# Mutating a minibinder against an archaeal BFN domain-containing protein

The target was a BFN domain-containing protein from Archaea, possibly a single domain of it.

Target sequence: MPDELPDTDEEYVLAKISYVGFADPRGQEGIVKLKTFEGKEFPMRAFSGEVARHILRFRDGDKNTIPTIYNLVEEIAVIQDLLLMEVRVYQSGSVLRANLYFKSRKENLVLRNYRASDSIALAAYYDVPIKVRKKLFEEAIQQ

Starting binder: SDMDWFLELLEALREQIKFMFKNGVSKSEILEYVEKFKKWLKKRFKDSISEEIIEARVEEIKEEVRAEN

A model of the two together, with the target as the first chain:
Amino acid sequence: MPDELPDTDEEYVLAKISYVGFADPRGQEGIVKLKTFEGKEFPMRAFSGEVARHILRFRDGDKNTIPTIYNLVEEIAVIQDLLLMEVRVYQSGSVLRANLYFKSRKENLVLRNYRASDSIALAAYYDVPIKVRKKLFEEAIQQ
Amino acid sequence: SDMDWFLELLEALREQIKFMFKNGVSKSEILEYVEKFKKWLKKRFKDSISEEIIEARVEEIKEEVRAEN
């Protein structure tokens, strides 16, 4: 079965979270923007307010006041000698997905097809790079 | 061993630094990332590798970043 998505470094660019906020006064819907180091912006849709609040906490250095699922992921990874090194964001159909790249003592581990929002929050938790498939900026320009 | 794992993680850090330079990340932002990575290393290896060894090895990487052109 042919690979639908390339998974090479050449297809991805580094981005950082340039904005986190909410679309509504009650904070039920989150807004996250990614920005490349060249200055291209990509607005992320489909963030819950809860995920946006986690990203804000992590960026403020508050990772341990109350442990969450993000802490659990790190704890299990440490037990298995795995370290999340980066997250790669791409579009699959009409939704944004992400792959998680873990360094391992054995073969490096790639966990695939997670929600982009959760994966970006995990990257913020770990303080690791977010890479975005170049094709997303081509499609965003067409909008 | 823990020392072998630590050295592998330092090489993974170096590879990420190369990618950051390719993407136009400033030296000061790269050094900030390295500092955060160091904090994680100290936490992970606190019972097996002295802080002095971790500091020394990470400082070598910081000097490589400062010297890059």

All structures and binding changes described here are computational predictions, not experimental observations.

## Q16Y and K36R

Predicted affinity fell sharply when the starting binder received Q16Y in helix 1 and K36R in helix 2. Q16 had hydrogen-bonded to the target's M85 backbone, E86 and K131, whereas tyrosine kept only the packing against target P129. R36 preserved the salt bridge to target D127. The lost hydrogen bonds seemed the likelier cause, although neither mutation was tested alone.

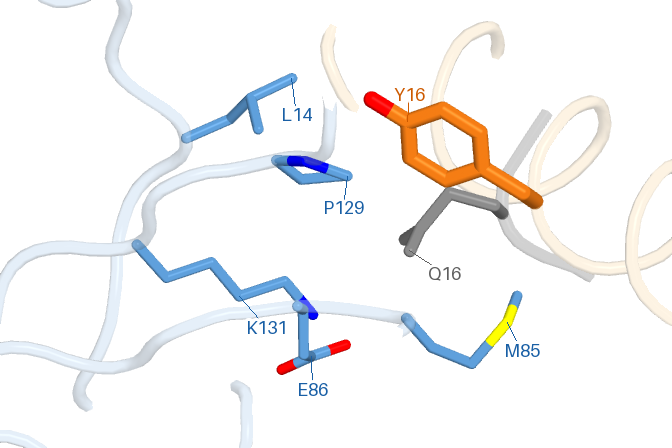
Binder Q16Y, with the old side chain gray, the new one orange, and target L14, M85, E86, P129 and K131 blue. Here and below, any dashes link polar atoms that lie close in one sampled model; a bond that most other predictions lack is treated as absent in the text.

## W5Q

W5Q, in helix 1, was predicted to impair binding severely relative to the starting binder, still the current lead. Tryptophan had lain against target D81, K103, S104 and R105. Glutamine offered only a hydrogen bond to the D81 backbone, apparently a poor substitute for a broad ring.

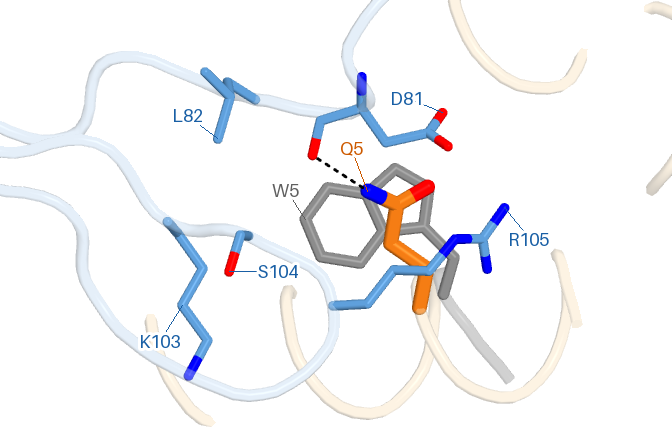
Binder W5Q beside target D81, K103, S104 and R105.

## A12D

With A12D in helix 1, predicted affinity dropped steeply. Alanine had packed against target M85 and K103; aspartate gained a salt bridge to K103 but left M85. Binder Q16 also lost its hydrogen bond to the M85 backbone, among other losses. A charged group probably fitted poorly beside this hydrophobic residue.

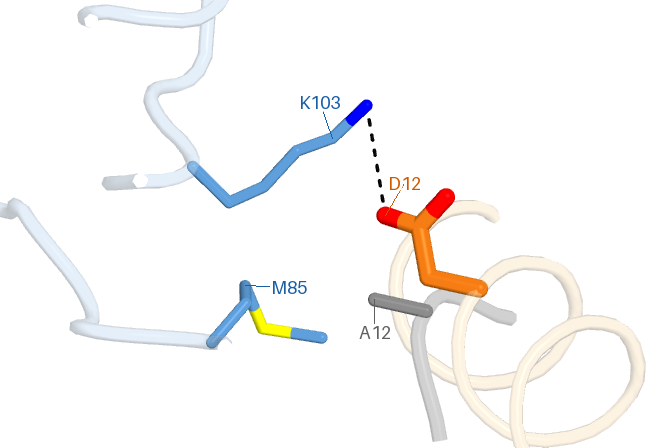
Binder A12D with target M85 and K103.

## A12F

The A12F mutant was predicted to bind far more weakly than the current lead. Phenylalanine reached target L83 as well as M85 and K103, but binder Q16 lost its contacts with the target's M85 backbone, E86 and P129. Together with A12D, this suggested that larger residues here disturbed Q16, one helical turn away.

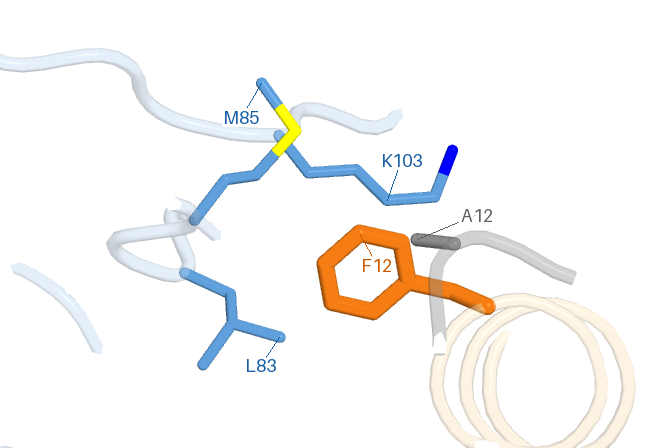
Binder A12F with target L83, M85 and K103.

## Y33M

Y33M, in helix 2, brought a large fall in predicted affinity. Tyrosine had rested on target P129, while methionine found no stable contact. Binder Q16 also lost its hydrogen bonds to target E86 and K131. Aromatic rings pack well against proline, and this one may have steadied the surrounding interface.

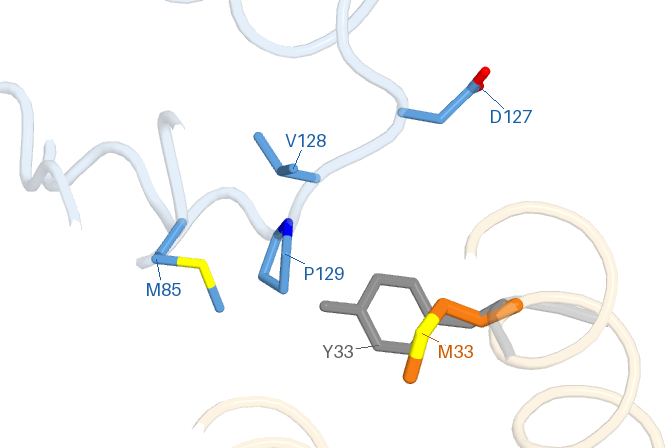
Binder Y33M near target M85, D127, V128 and P129.

## K36A

K36A, in helix 2, was predicted to impair binding greatly. Alanine still touched target D127 but could not replace lysine's salt bridge, and binder N23 lost its hydrogen bond to the target L14 backbone. A new salt bridge between binder E8 and target K103 did not compensate, suggesting that a positive charge opposite D127 mattered.

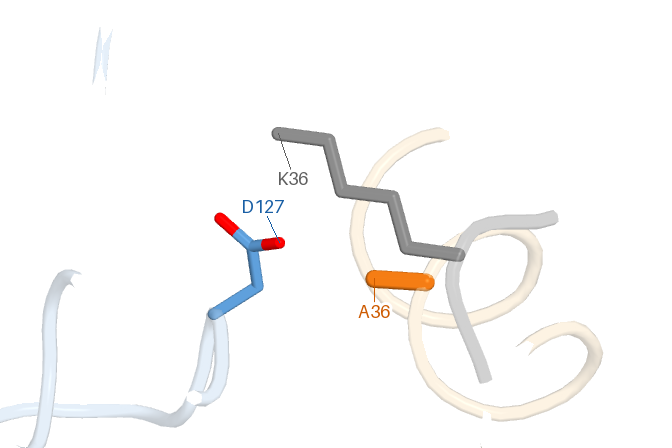
Binder K36A beside target D127.

## L13I

Predicted affinity held about steady with L13I in helix 1. Leucine and isoleucine both merely grazed target M85, so the altered branching probably mattered little to the interface. The mutation was not kept.

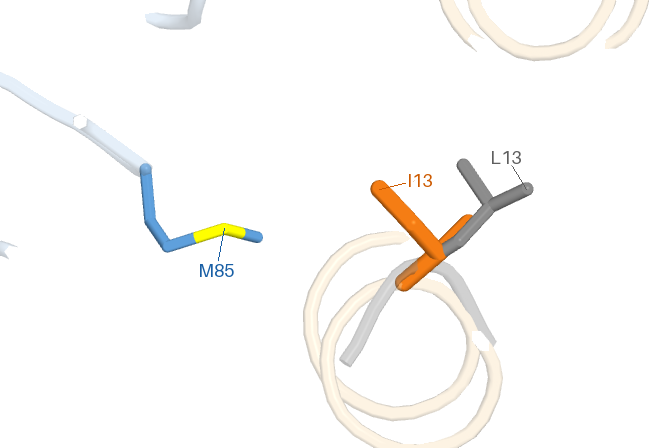
Binder L13I near target M85.

## D2K and F37Y

Combining D2K in helix 1 with F37Y in helix 2 lowered predicted affinity. Lysine gave up aspartate's salt bridge to target R105 and hardly touched that like-charged residue. Tyrosine packed against target L83 and M85 as phenylalanine had. Either the lost charge pair or a hydroxyl beside a hydrophobic patch could have been responsible.

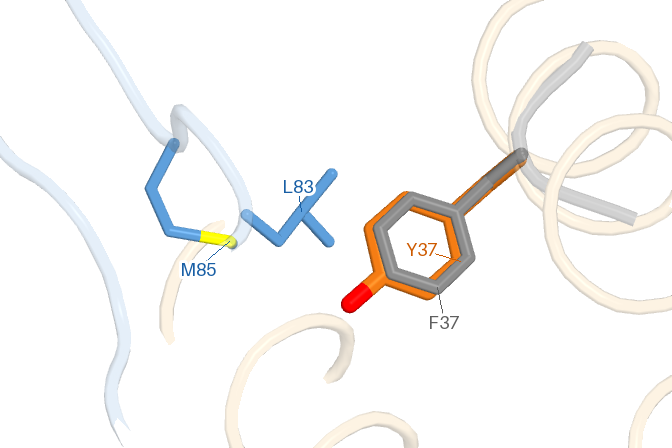
Binder F37Y with target L83 and M85.

## D2W and V25M

D2W in helix 1 and V25M in the following loop together left predicted affinity essentially unchanged. Tryptophan exchanged the salt bridge to target R105 for packing against D81 and R105. Methionine kept valine's contact with target F37 and added L14. The extra packing may have offset the lost charge pair; neither mutation was retained.

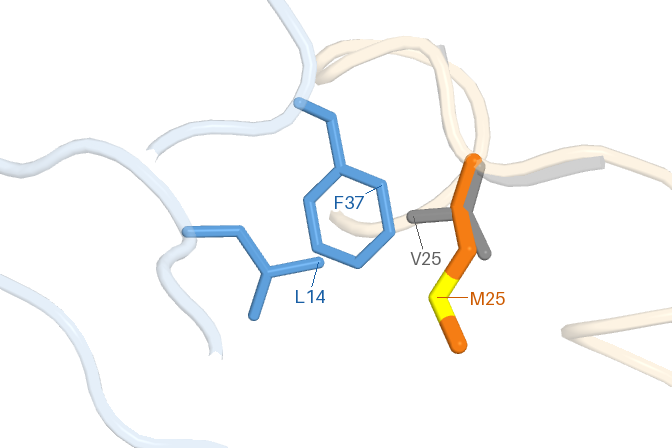
Binder V25M with target L14 and F37.

## W5Q and K36L

Predicted affinity fell far below the current lead's for the mutant carrying W5Q and K36L. No reliable binding arrangement emerged, so its contacts could not be read. It lacked both the ring that had covered target K103 to R105 and the charge paired with target D127, and the outcome agreed with those of W5Q and K36A alone.

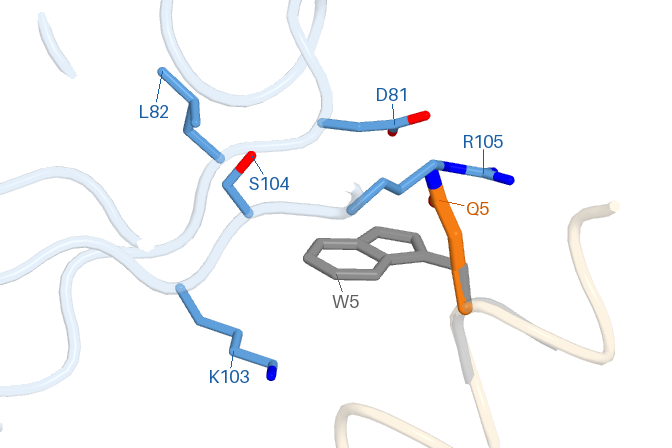
Binder W5Q, with the mutant superimposed on the earlier design's pose, near target D81, K103, S104 and R105.

## R44L

R44L, in helix 2, was predicted to improve binding, and this mutant became the current lead. Arginine had formed a salt bridge with target D81 but sat near the positive R105. Leucine instead packed against target V78 and L83, while binder W40 gained packing against target E74 and Y126 and a hydrogen bond to the Y126 backbone. Hydrophobic contact and relief from repulsion plausibly outweighed the lost salt bridge and some contacts lost near the binder's N-terminus.

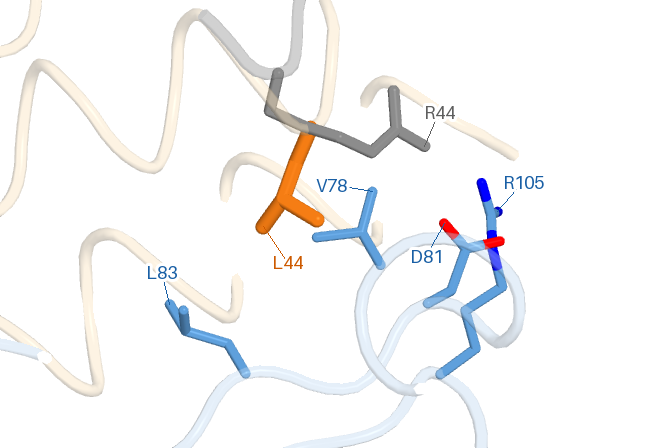
Binder R44L among target V78, D81, L83 and R105.

## M20Y

Adding M20Y to helix 1 of the current lead made no appreciable difference to predicted affinity. Methionine had only brushed target L14 and P129, whereas tyrosine packed against both. The contacts did not explain why this brought no benefit, and M20 stayed.

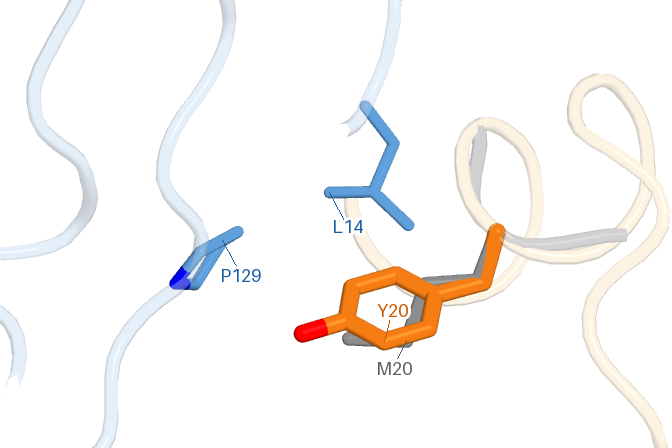
Binder M20Y with target L14 and P129.

## V25W

The loop mutation V25W was predicted to impair binding. Valine had touched target F37; tryptophan lay against target L14 and K16 instead. Since methionine had kept the F37 contact in a tolerated double mutant, the rigid indole may have been too bulky to sit there.

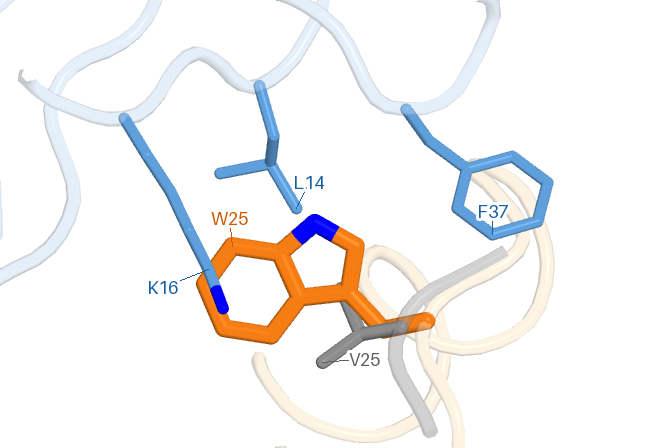
Binder V25W near target L14, K16 and F37.

## W5F and W40Q

Predicted affinity rose with W5F in helix 1 and W40Q in helix 2, and both joined R44L in the current lead. F5 kept tryptophan's packing against target K103, S104 and R105 and regained D81. Q40 still touched target L83 and Y126, gave up the Y126 backbone hydrogen bond, and hydrogen-bonded to E74, where tryptophan had packed. Binder L9 recovered target L83, while binder L44 exchanged L83 for D81. Smaller side chains may have let the helices settle better, but neither mutation could be credited alone.

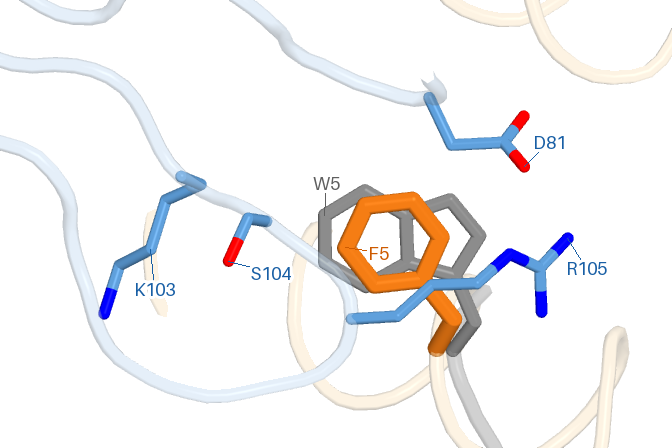
Binder W5F beside target D81, K103, S104 and R105.

## E29Y

E29Y, in helix 2, was predicted to leave binding much as it was and was not carried forward. Glutamate's salt bridge to target K16 gave way to tyrosine packing against target F37, apparently an even trade.

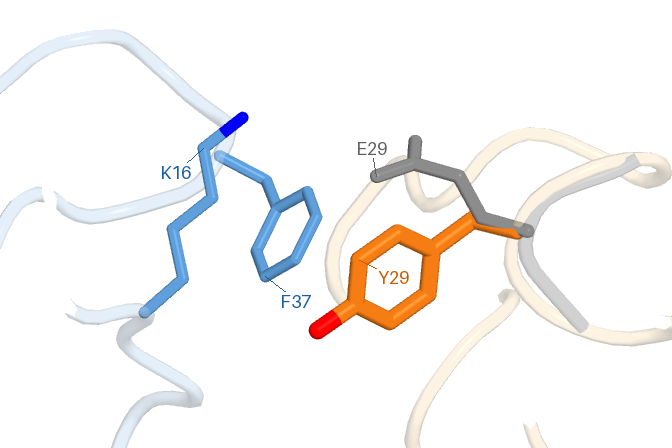
Binder E29Y with target K16 and F37.

## F5L

With F5L in helix 1, predicted affinity fell. Phenylalanine had spanned target D81, K103, S104 and R105, but leucine reached only R105. Alongside W5Q, this implied that the site favored a flat aromatic face and that hydrophobicity alone was insufficient.

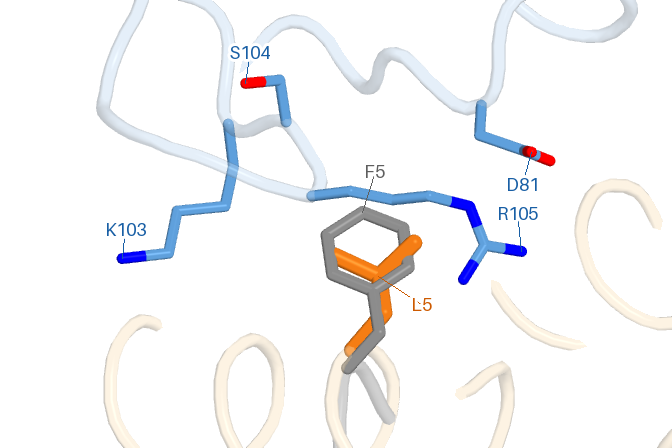
Binder F5L near target D81, K103, S104 and R105.

## N23Q

Predicted affinity scarcely moved with N23Q in helix 1, so the current lead stood. Both amides packed against target L14 and hydrogen-bonded to its backbone, suggesting room for the extra methylene but no advantage from it.

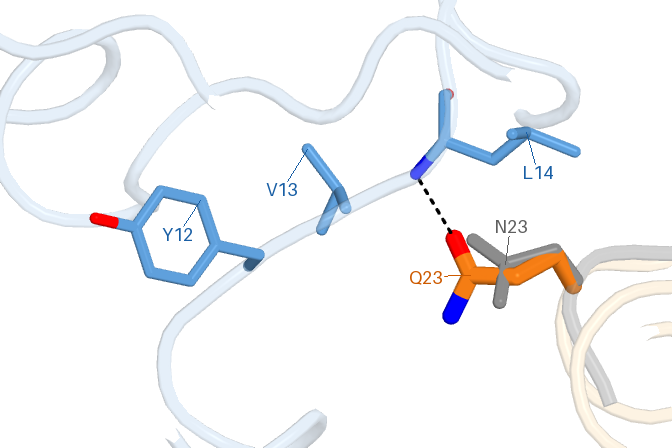
Binder N23Q beside target Y12, V13 and L14.

## The resulting design

The best design carried W5F, W40Q and R44L. Its interface was confidently modelled, and its predicted affinity was far above the starting binder's.

Final binder: SDMDFFLELLEALREQIKFMFKNGVSKSEILEYVEKFKKQLKKLFKDSISEEIIEARVEEIKEEVRAEN

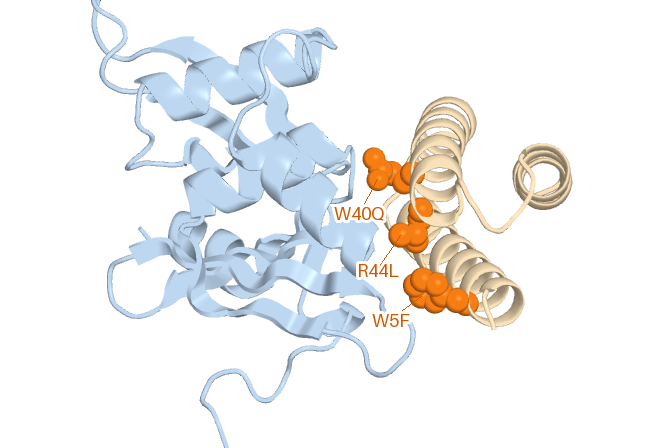
The final complex, with the target pale blue, the binder pale orange and the side chains changed from the start as orange spheres.

## What the predictions favored

In binder helix 1, the predictions favored an aromatic ring at position 5 over target D81 and K103 to R105, and a small alanine at 12. Glutamine at 16 appeared central, hydrogen-bonding to the target's M85 backbone, E86 and K131: several of the poorest mutants disturbed this network.

In binder helix 2, they favored tyrosine at 33 against target P129, a positive charge at 36 opposite D127, and a hydrophobic leucine at 44 near V78. Glutamine at 40, facing target E74, did well in combination with binder F5. Binder L9 and F37 covered target L83, though neither was tested alone. Binder positions 13, 20, 23 and 29 tolerated the substitutions tried without gain.

The changes to avoid in the binder, by these predictions, were removing the ring at 5 or 33, adding bulk or charge at 12, removing the charge at 36, and placing tryptophan at 25. Added contacts alone did not ensure higher predicted affinity, especially when they came at the expense of Q16's hydrogen bonds.